User: The target is the flagellin-specific chaperone FliS: MNYQEHALAGATGVDLIVALYDGWIRFLHRAADAADDDDVIERRFAVKRSLDILMYLEARLRPDIGGEPARALSDFYAAMFTMTLEASSAGSAKELRKVVDCVRNVKEAWVIVARDPEANRVLPRELRTAQERRPQASALFPPASANTVQTTKWSA
The starting minibinder is: DERKRRAIKKNIKAVKGFIEDFEREIKEKEERGEGDSALTKVKRIKKKELQRLLKRLEKELKQ

Structure prediction before any mutation:
């Protein structure tokens, strides 16, 4: 079955984003489990796959035209990149699971958007494709996630 | 402290590995005519971030 054909046939761009966030979270969990097992090769592999998804999500943003929501998501992806690298370099399953918590919180905001037919129906294609030109980008960055990112970024 | 220096060396090795991965991937995109794609531009930005982190870690190791 070609899931990409299904996405073209019926799924919204937000549903695709939620699926990408699920894969991102799964690779982060895989990396954390590998860190618990002191399996450096598996940890680096899983981290790389999680960063690939992150970069794909970031590449779909248009912060030059998407306003504050797109810039907020761009900052979030940059922060998650840094946090993930630092957690993996430390071999810390705990720090990797903190990244999972941040990503999960943002995923849940996308799930709320996906469940609201009015929000999906009234969103311009550019907003759904970029996933966050919407004024609700602040709901995608809970204060705890932003605080965690800043702390990790400057604690080295 | 010896434990701290070992941790820094381990981090340097890991960061160098990711830089090499990104360099290879960027070159592959350029060879396919996709050097101007949004994804390739993001990879270049992330490679610069890794290079800055590497310089910081190398400075810490020298101290």
């Amino acid at each position: 079955m070609n899931y990409q054909e299904h996405a073209l046939a019926g799924a919204t761009g937000v549903d695709l984003i939620v699926a990408l966030y699920d894969g991102w979270i799964r690779f982060l969990h895989r990396a954390a489990d590998a860190a618990d097992d002191d399996d450096v090769i598996e940890r680096r592999f899983a981290v790389k796959r999680s960063l690939d998804i992150l970069m794909y999500l970031e590449a779909r943003l248009r912060p030059d035209i998407g306003g504050e929501p797109a810039r907020a998501l761009s900052d979030f992806y940059a922060a998650m990149f840094t946090m993930t690298l630092e957690a993996s370099s430390a071999g810390s399953a705990k720090e990797l699971r903190k990244v999972v918590d941040c990503v999960r919180n943002v995923k849940e905001a996308w799930v709320i958007v996906a469940r609201d037919p009015e929000a999906n129906r009234v969103l311009p294609r550019e907003l759904r494709t970029a996933q966050e030109r919407r004024p609700q980008a602040s709901a995608l960055f809970p204060p705890a996630s932003a605080n965690t990112v800043q702390t990790t970024k400057w604690s080295a | 402290d010896e434990r701290k220096r070992r941790a820094i060396k381990k981090n340097i090795k890991a960061v160098k590995g990711f830089i090499e991965d990104f360099e290879r991937e960027i070159k592959e995109k350029e060879e396919r005519g996709e050097g101007d794609s949004a994804l390739t531009k993001v990879k270049r930005i992330k490679k610069k971030e890794l290079q800055r982190l590497l310089k910081r870690l190398e400075k810490e190791l020298k101290q």
How does it sit?

Model: Two binder helices lie against a helical face of FliS. On the first, Phe18 and Phe22 flank the target's Lys48, which forms a salt bridge with the binder's Glu25. On the second, Leu39, Val42, Lys43 and Lys46 surround the target's Met55. All structures and binding outcomes here are computed, not measured.

User: What happens with threonine in place of Asn11 and tryptophan in place of Asp21?

Model: Predicted binding is much weaker. These first-helix positions leave the target's Ser89 and Lys48, and the binder adopts another pose, only grazing FliS with its new residues. Either edit could be responsible.

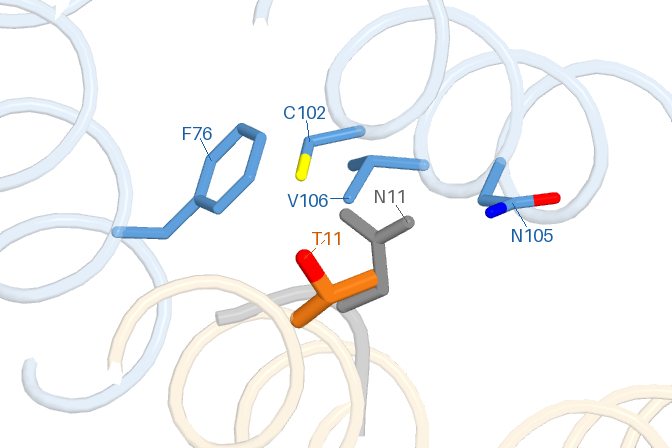
Threonine in place of Asn11 (old binder overlaid on the new pose) near target Phe76, Cys102, Asn105 and Val106, with the old side chain gray, the new orange and the target blue. Throughout, dashed lines are the polar contacts of just the one model drawn; the description keeps to bonds found in a majority of the models.

User: Tyrosine in place of Val15, with leucine in place of Ala38?

Model: The pair is predicted to diminish binding sharply. Tyr15 gains a hydrogen bond to the target's Leu85 backbone, but Leu38 only brushes the target's Ala59, where alanine sat snugly. The added bulk may fit poorly at either site.

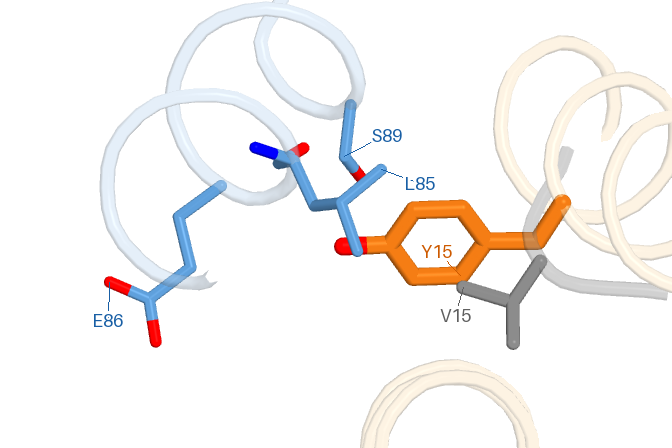
Tyrosine in place of Val15, with target Leu85, Glu86 and Ser89.

User: Tyrosine in place of Lys46, and histidine in place of Leu53?

Model: Predicted binding is stronger, and this mutant becomes the incumbent. On the second helix, Tyr46 trades lysine's salt bridge to the target's Glu58 for hydrogen bonds to Glu58 and the Ala78 backbone. It keeps Met55 and Phe81 and adds Leu54, suggesting that a ring with a polar tip suits this largely nonpolar patch. His53 newly reaches the target's Leu85, so either edit may contribute.

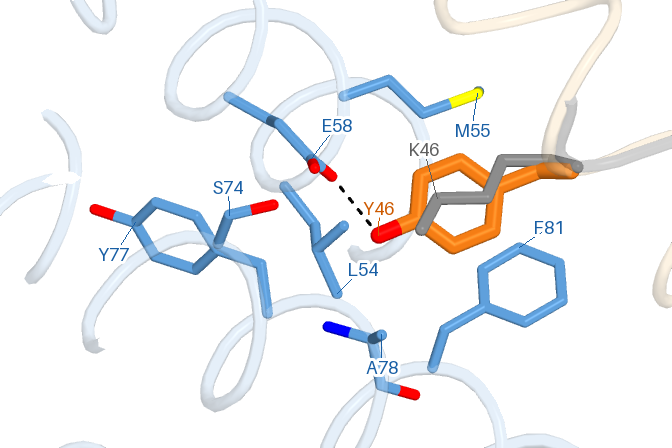
Tyrosine in place of Lys46, with target Leu54, Met55, Glu58, Ala78 and Phe81.

User: Asparagine in place of Glu25?

Model: This edit is predicted to diminish binding greatly. The short, neutral amide loses the salt bridge to the target's Lys48, and the binder's Phe18 sheds several contacts. That bridge apparently outweighs any repulsion from the target's nearby Asp52.

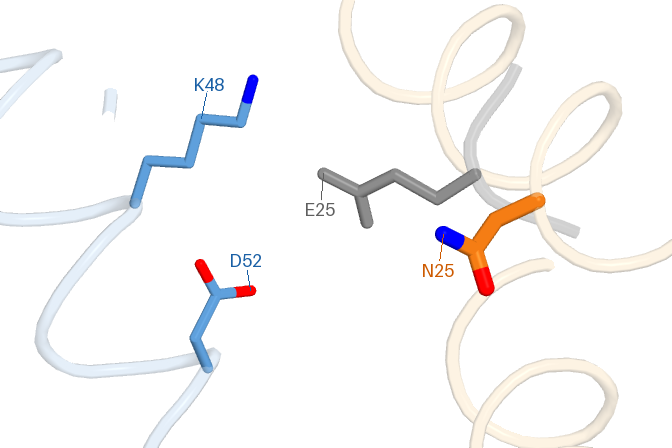
Asparagine in place of Glu25, with target Lys48 and Asp52.

User: Lysine in place of Gly17, plus lysine in place of Glu25?

Model: Predicted binding is weaker. The Lys48 bridge disappears again, position 17 stops grazing the target's Arg44, and neither lysine finds a lasting partner. The contacts don't explain why this costs less than asparagine.

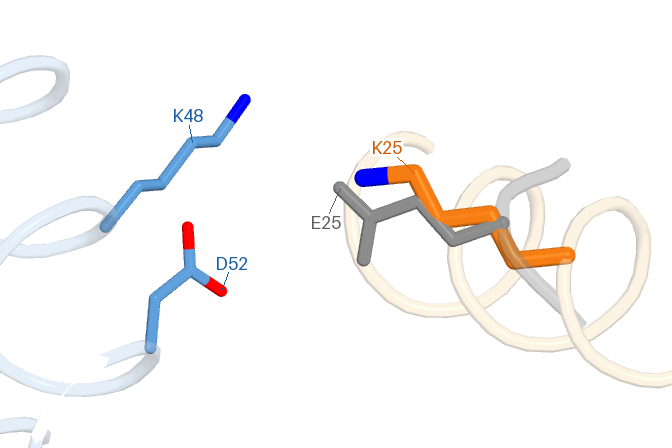
Lysine in place of Glu25, with target Lys48 and Asp52.

User: Histidine in place of Asn11, and tyrosine in place of Leu39?

Model: Together they are predicted to diminish binding. His11 still hydrogen-bonds to the target's Ser89 and adds Glu86, while Tyr39 adds the target's Tyr56 to Met55 and Ala59. These wider contacts leave the decline unexplained.

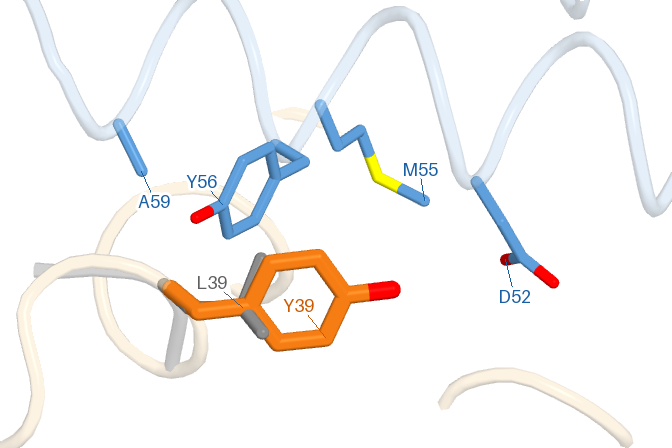
Tyrosine in place of Leu39, with target Met55, Tyr56 and Ala59.

User: Arginine in place of Ala14, with lysine in place of Phe18?

Model: Predicted binding is far weaker, and no reliable pose emerges. The edits remove a ring lying against the target's Arg44, Val47, Lys48 and Leu85, and probably bring two positive charges to an already positive patch.

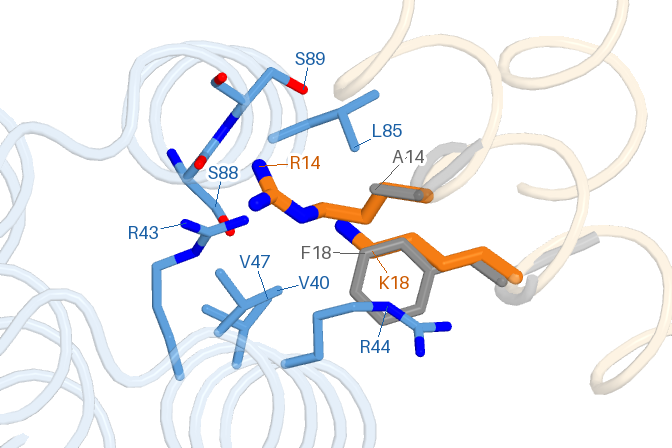
Lysine in place of Phe18 and arginine in place of Ala14, overlaid on the incumbent's pose, with target Arg44, Val47 and Leu85.

User: Tyrosine in place of Ala14?

Model: This single edit is predicted to boost binding and joins the incumbent. Alanine merely skims the target's Arg44, whereas tyrosine rests against Val40, Arg44, Ser88 and Ser89 and hydrogen-bonds to Ser88. It seems to fill unused space without adding charge.

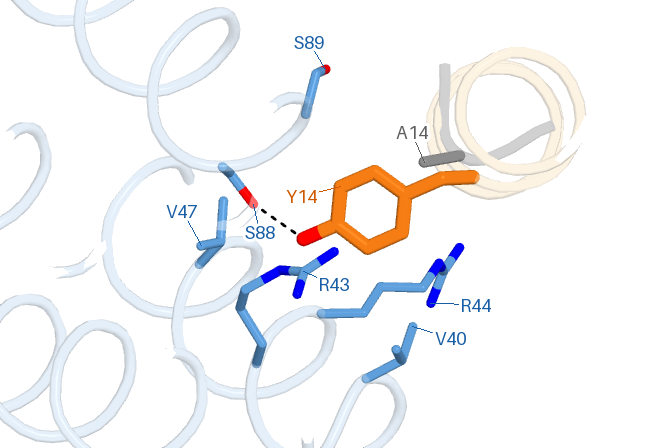
Tyrosine in place of Ala14, with target Val40, Arg44, Ser88 and Ser89.

User: Arginine in place of Lys43, and lysine in place of Arg56?

Model: Predicted binding is about the same, so the incumbent stands. Arg43 gains a salt bridge to the target's Asp52 but remains near the like-charged Lys48. Lys56 loses a faint contact with the target's Glu86.

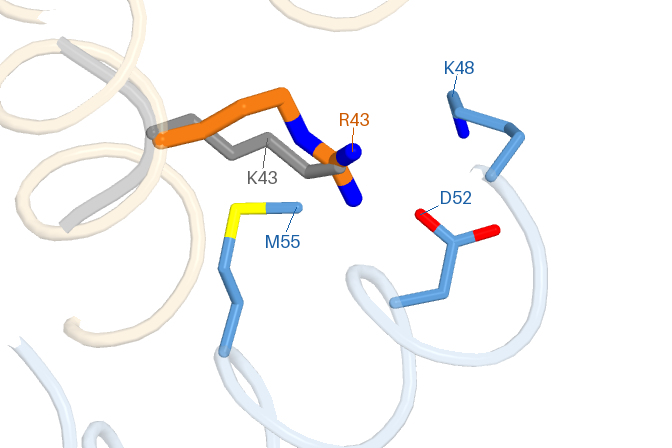
Arginine in place of Lys43, with target Lys48, Asp52 and Met55.

User: Asparagine in place of Asp21?

Model: Predicted binding becomes much weaker. In the incumbent, Asp21 forms a salt bridge with the target's Arg44. Asparagine is similar in size and still touches Lys48 but loses that bridge, which points to the charge as what matters.

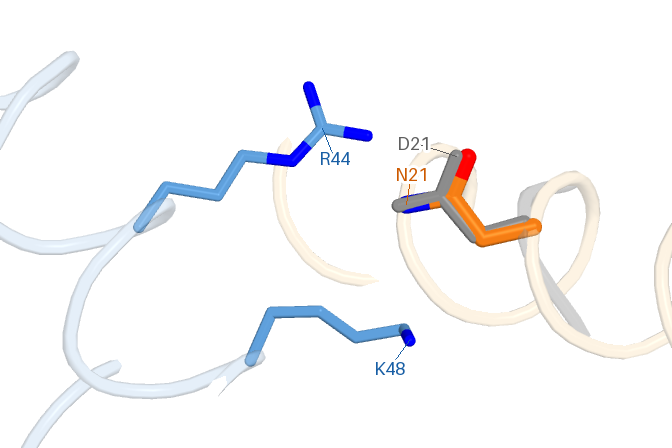
Asparagine in place of Asp21, with target Arg44 and Lys48.

User: Alanine in place of Glu25, with glutamine in place of Leu39?

Model: This mutant's predicted binding is far weaker. Ala25 cannot pair with the target's Lys48, and polar Gln39 gives up leucine's nonpolar contact with the target's Met55. Both losses may count.

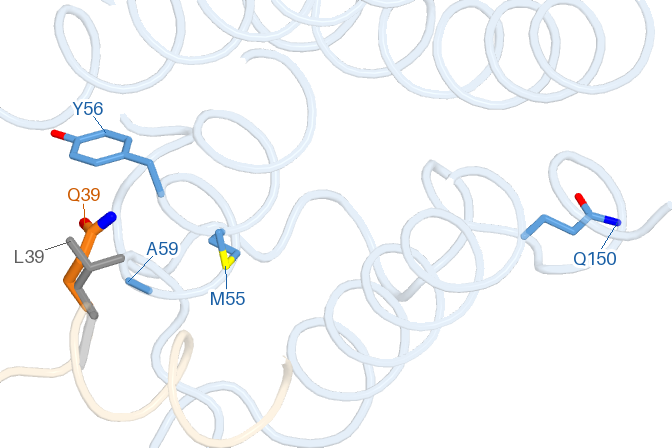
Glutamine in place of Leu39, with target Met55, Tyr56 and Ala59.

User: Glutamine in place of Glu25?

Model: The edit is predicted to diminish binding severely. Glutamine has glutamate's length, yet finds no lasting contact, and the binder's Phe22 also slips off the target's Lys48. Reach without negative charge appears insufficient.

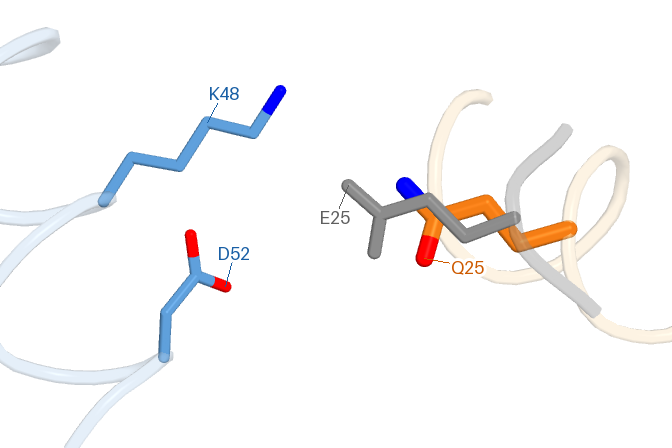
Glutamine in place of Glu25, with target Lys48 and Asp52.

User: Alanine in place of Gly17?

Model: Predicted binding hardly changes, and glycine stays. A backbone hydrogen bond to the target's Arg44 gives way to a simple contact, perhaps an even trade.

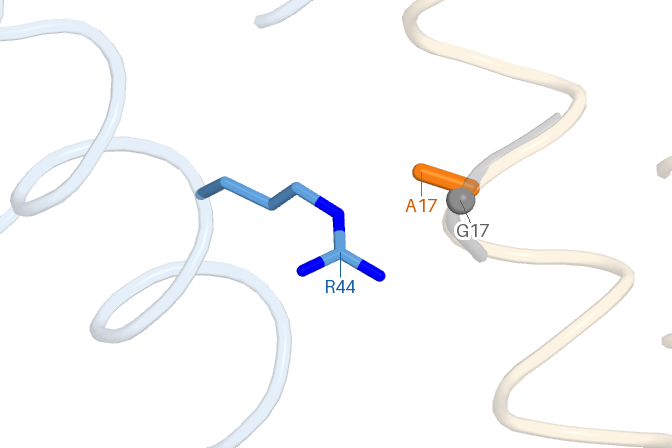
Alanine in place of Gly17, with target Arg44.

User: Alanine in place of Asn11, and lysine in place of Ile45?

Model: Predicted binding is stronger, making this the incumbent. Ala11 stays against the target's Ser89 without asparagine's hydrogen bond. On the second helix, Lys45 forms a salt bridge with the target's Glu58, where isoleucine had no lasting partner. That pairing may help, as may alanine's preference for helices, but neither edit is isolated.

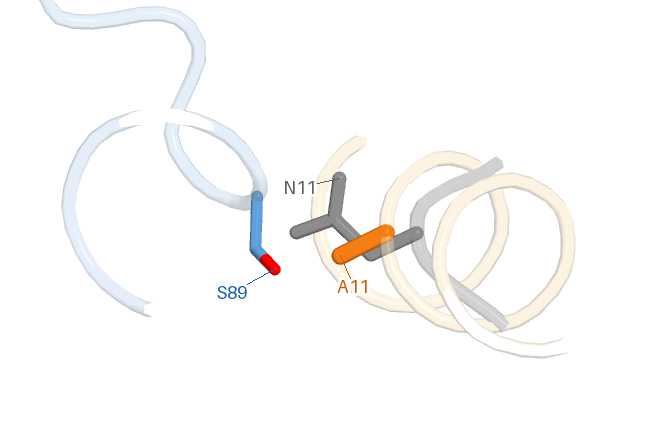
Alanine in place of Asn11, with target Ser89.

User: Lysine in place of Val15, with phenylalanine in place of Leu50?

Model: These are predicted to diminish binding. Lys15 pairs with the target's Glu86, and Phe50 adds Leu51 to Phe81 and Leu85. However, the binder's Ala11 and His53 lose their contacts with the target's Ser89, so the larger side chains may displace that end.

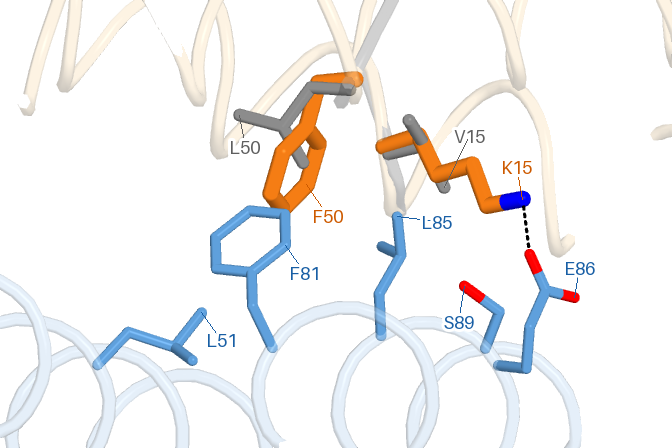
Phenylalanine in place of Leu50 and lysine in place of Val15, with target Leu51, Phe81, Leu85 and Glu86.

User: Arginine in place of Phe22, and glutamine in place of Arg56?

Model: Predicted binding is much weaker, with no dependable pose. Phe22 nestles among the target's Lys48, Met55 and Phe81, while the binder's Arg56 only grazes Glu86. A charge in that nonpolar seat is the likelier cause, though unproven.

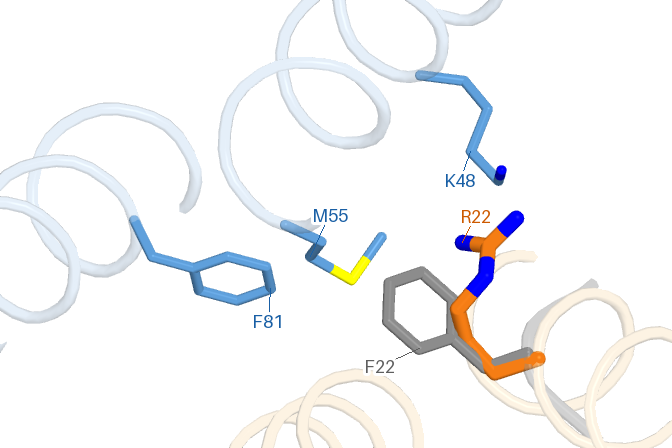
Arginine in place of Phe22, overlaid on the incumbent's pose, with target Lys48, Met55 and Phe81.

User: Leucine in place of Phe18, with aspartate in place of Glu49?

Model: Predicted binding holds roughly level, and neither edit is kept. Leu18 loses the target's Val47 but retains Arg44 and Lys48, so a ring seems optional here. The shorter Asp49 loosens its contact with the target's Phe81.

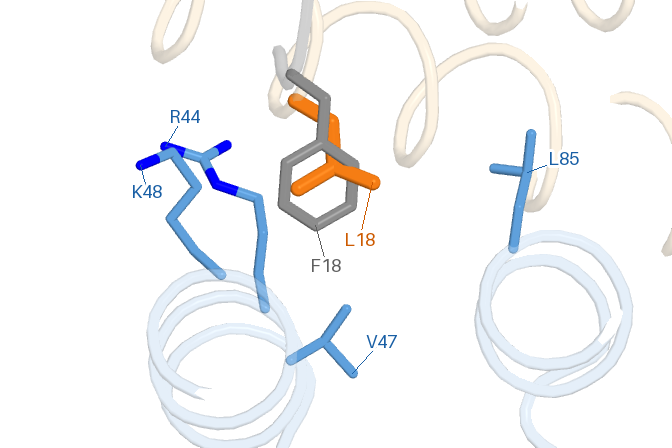
Leucine in place of Phe18, with target Arg44, Val47 and Lys48.

User: Proline in place of Ala38, and lysine in place of Arg56?

Model: Little changes in predicted binding, so the incumbent remains. Pro38 keeps the target's Ala59, and is probably tolerated because it sits near the start of its helix. Lys56 again drops the faint Glu86 contact.

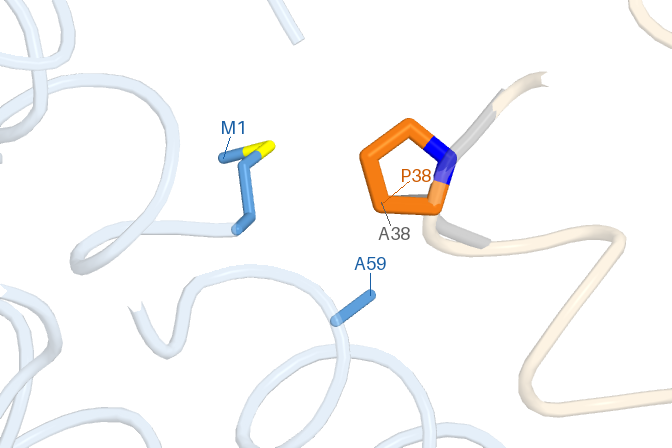
Proline in place of Ala38, with target Met1 and Ala59.

User: Asparagine in place of Ala38?

Model: Predicted binding is essentially unchanged, and alanine stays. Asn38 still touches the target's Ala59 and adds a hydrogen bond to its backbone, perhaps merely replacing one made with water.

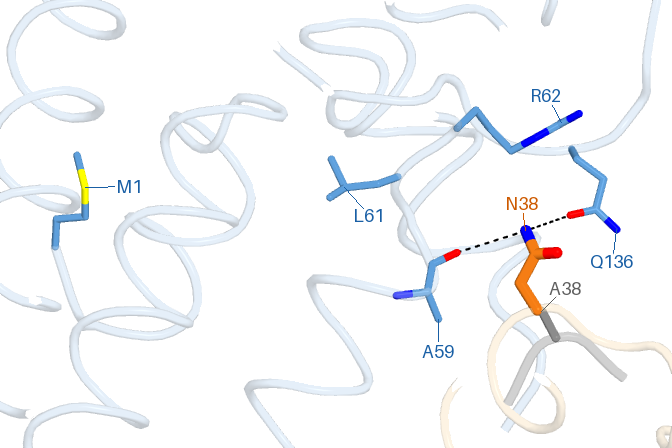
Asparagine in place of Ala38, with target Ala59, Leu61 and Arg62.

User: Which design is best overall?

Model: The incumbent carrying Ala11, Tyr14, Lys45, Tyr46 and His53. Its interface is confidently modelled, and predicted binding is far stronger than at the start. Its sequence is: DERKRRAIKKAIKYVKGFIEDFEREIKEKEERGEGDSALTKVKRKYKKELQRHLKRLEKELKQ

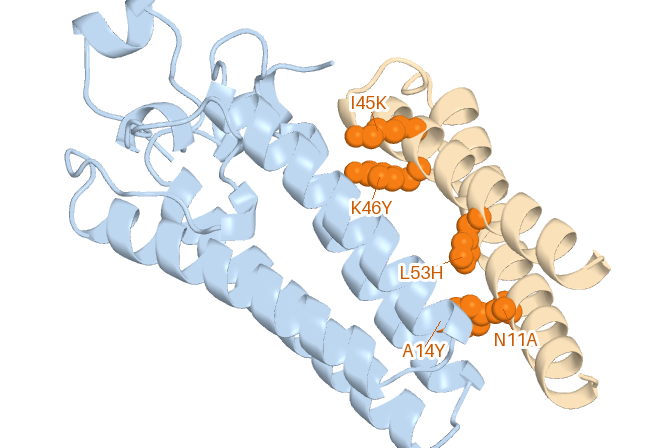
The final complex, with the target pale blue, the binder pale orange and side chains differing from the start as orange spheres.

User: What does this target want from a binder?

Model: The predictions favor acidic residues at binder positions 21 and 25, facing the target's Arg44 and Lys48, and tyrosine at 14, reaching Ser88. They favor a nonpolar core of Phe22, Leu39, Leu50 and phenylalanine or leucine at 18. Tyr46 and Lys45 beside the target's Glu58, and Ala11 and His53 beside its Ser89, also appear favorable, though each arrives with another edit. Position 38 accepts several compact side chains.

Above all, the predictions argue against neutralizing Asp21 or Glu25. On evidence from paired edits, they also discourage positive charges at 14, 18 or 22 and larger side chains at 15. An extra hydrogen bond or salt bridge does not by itself ensure stronger predicted binding.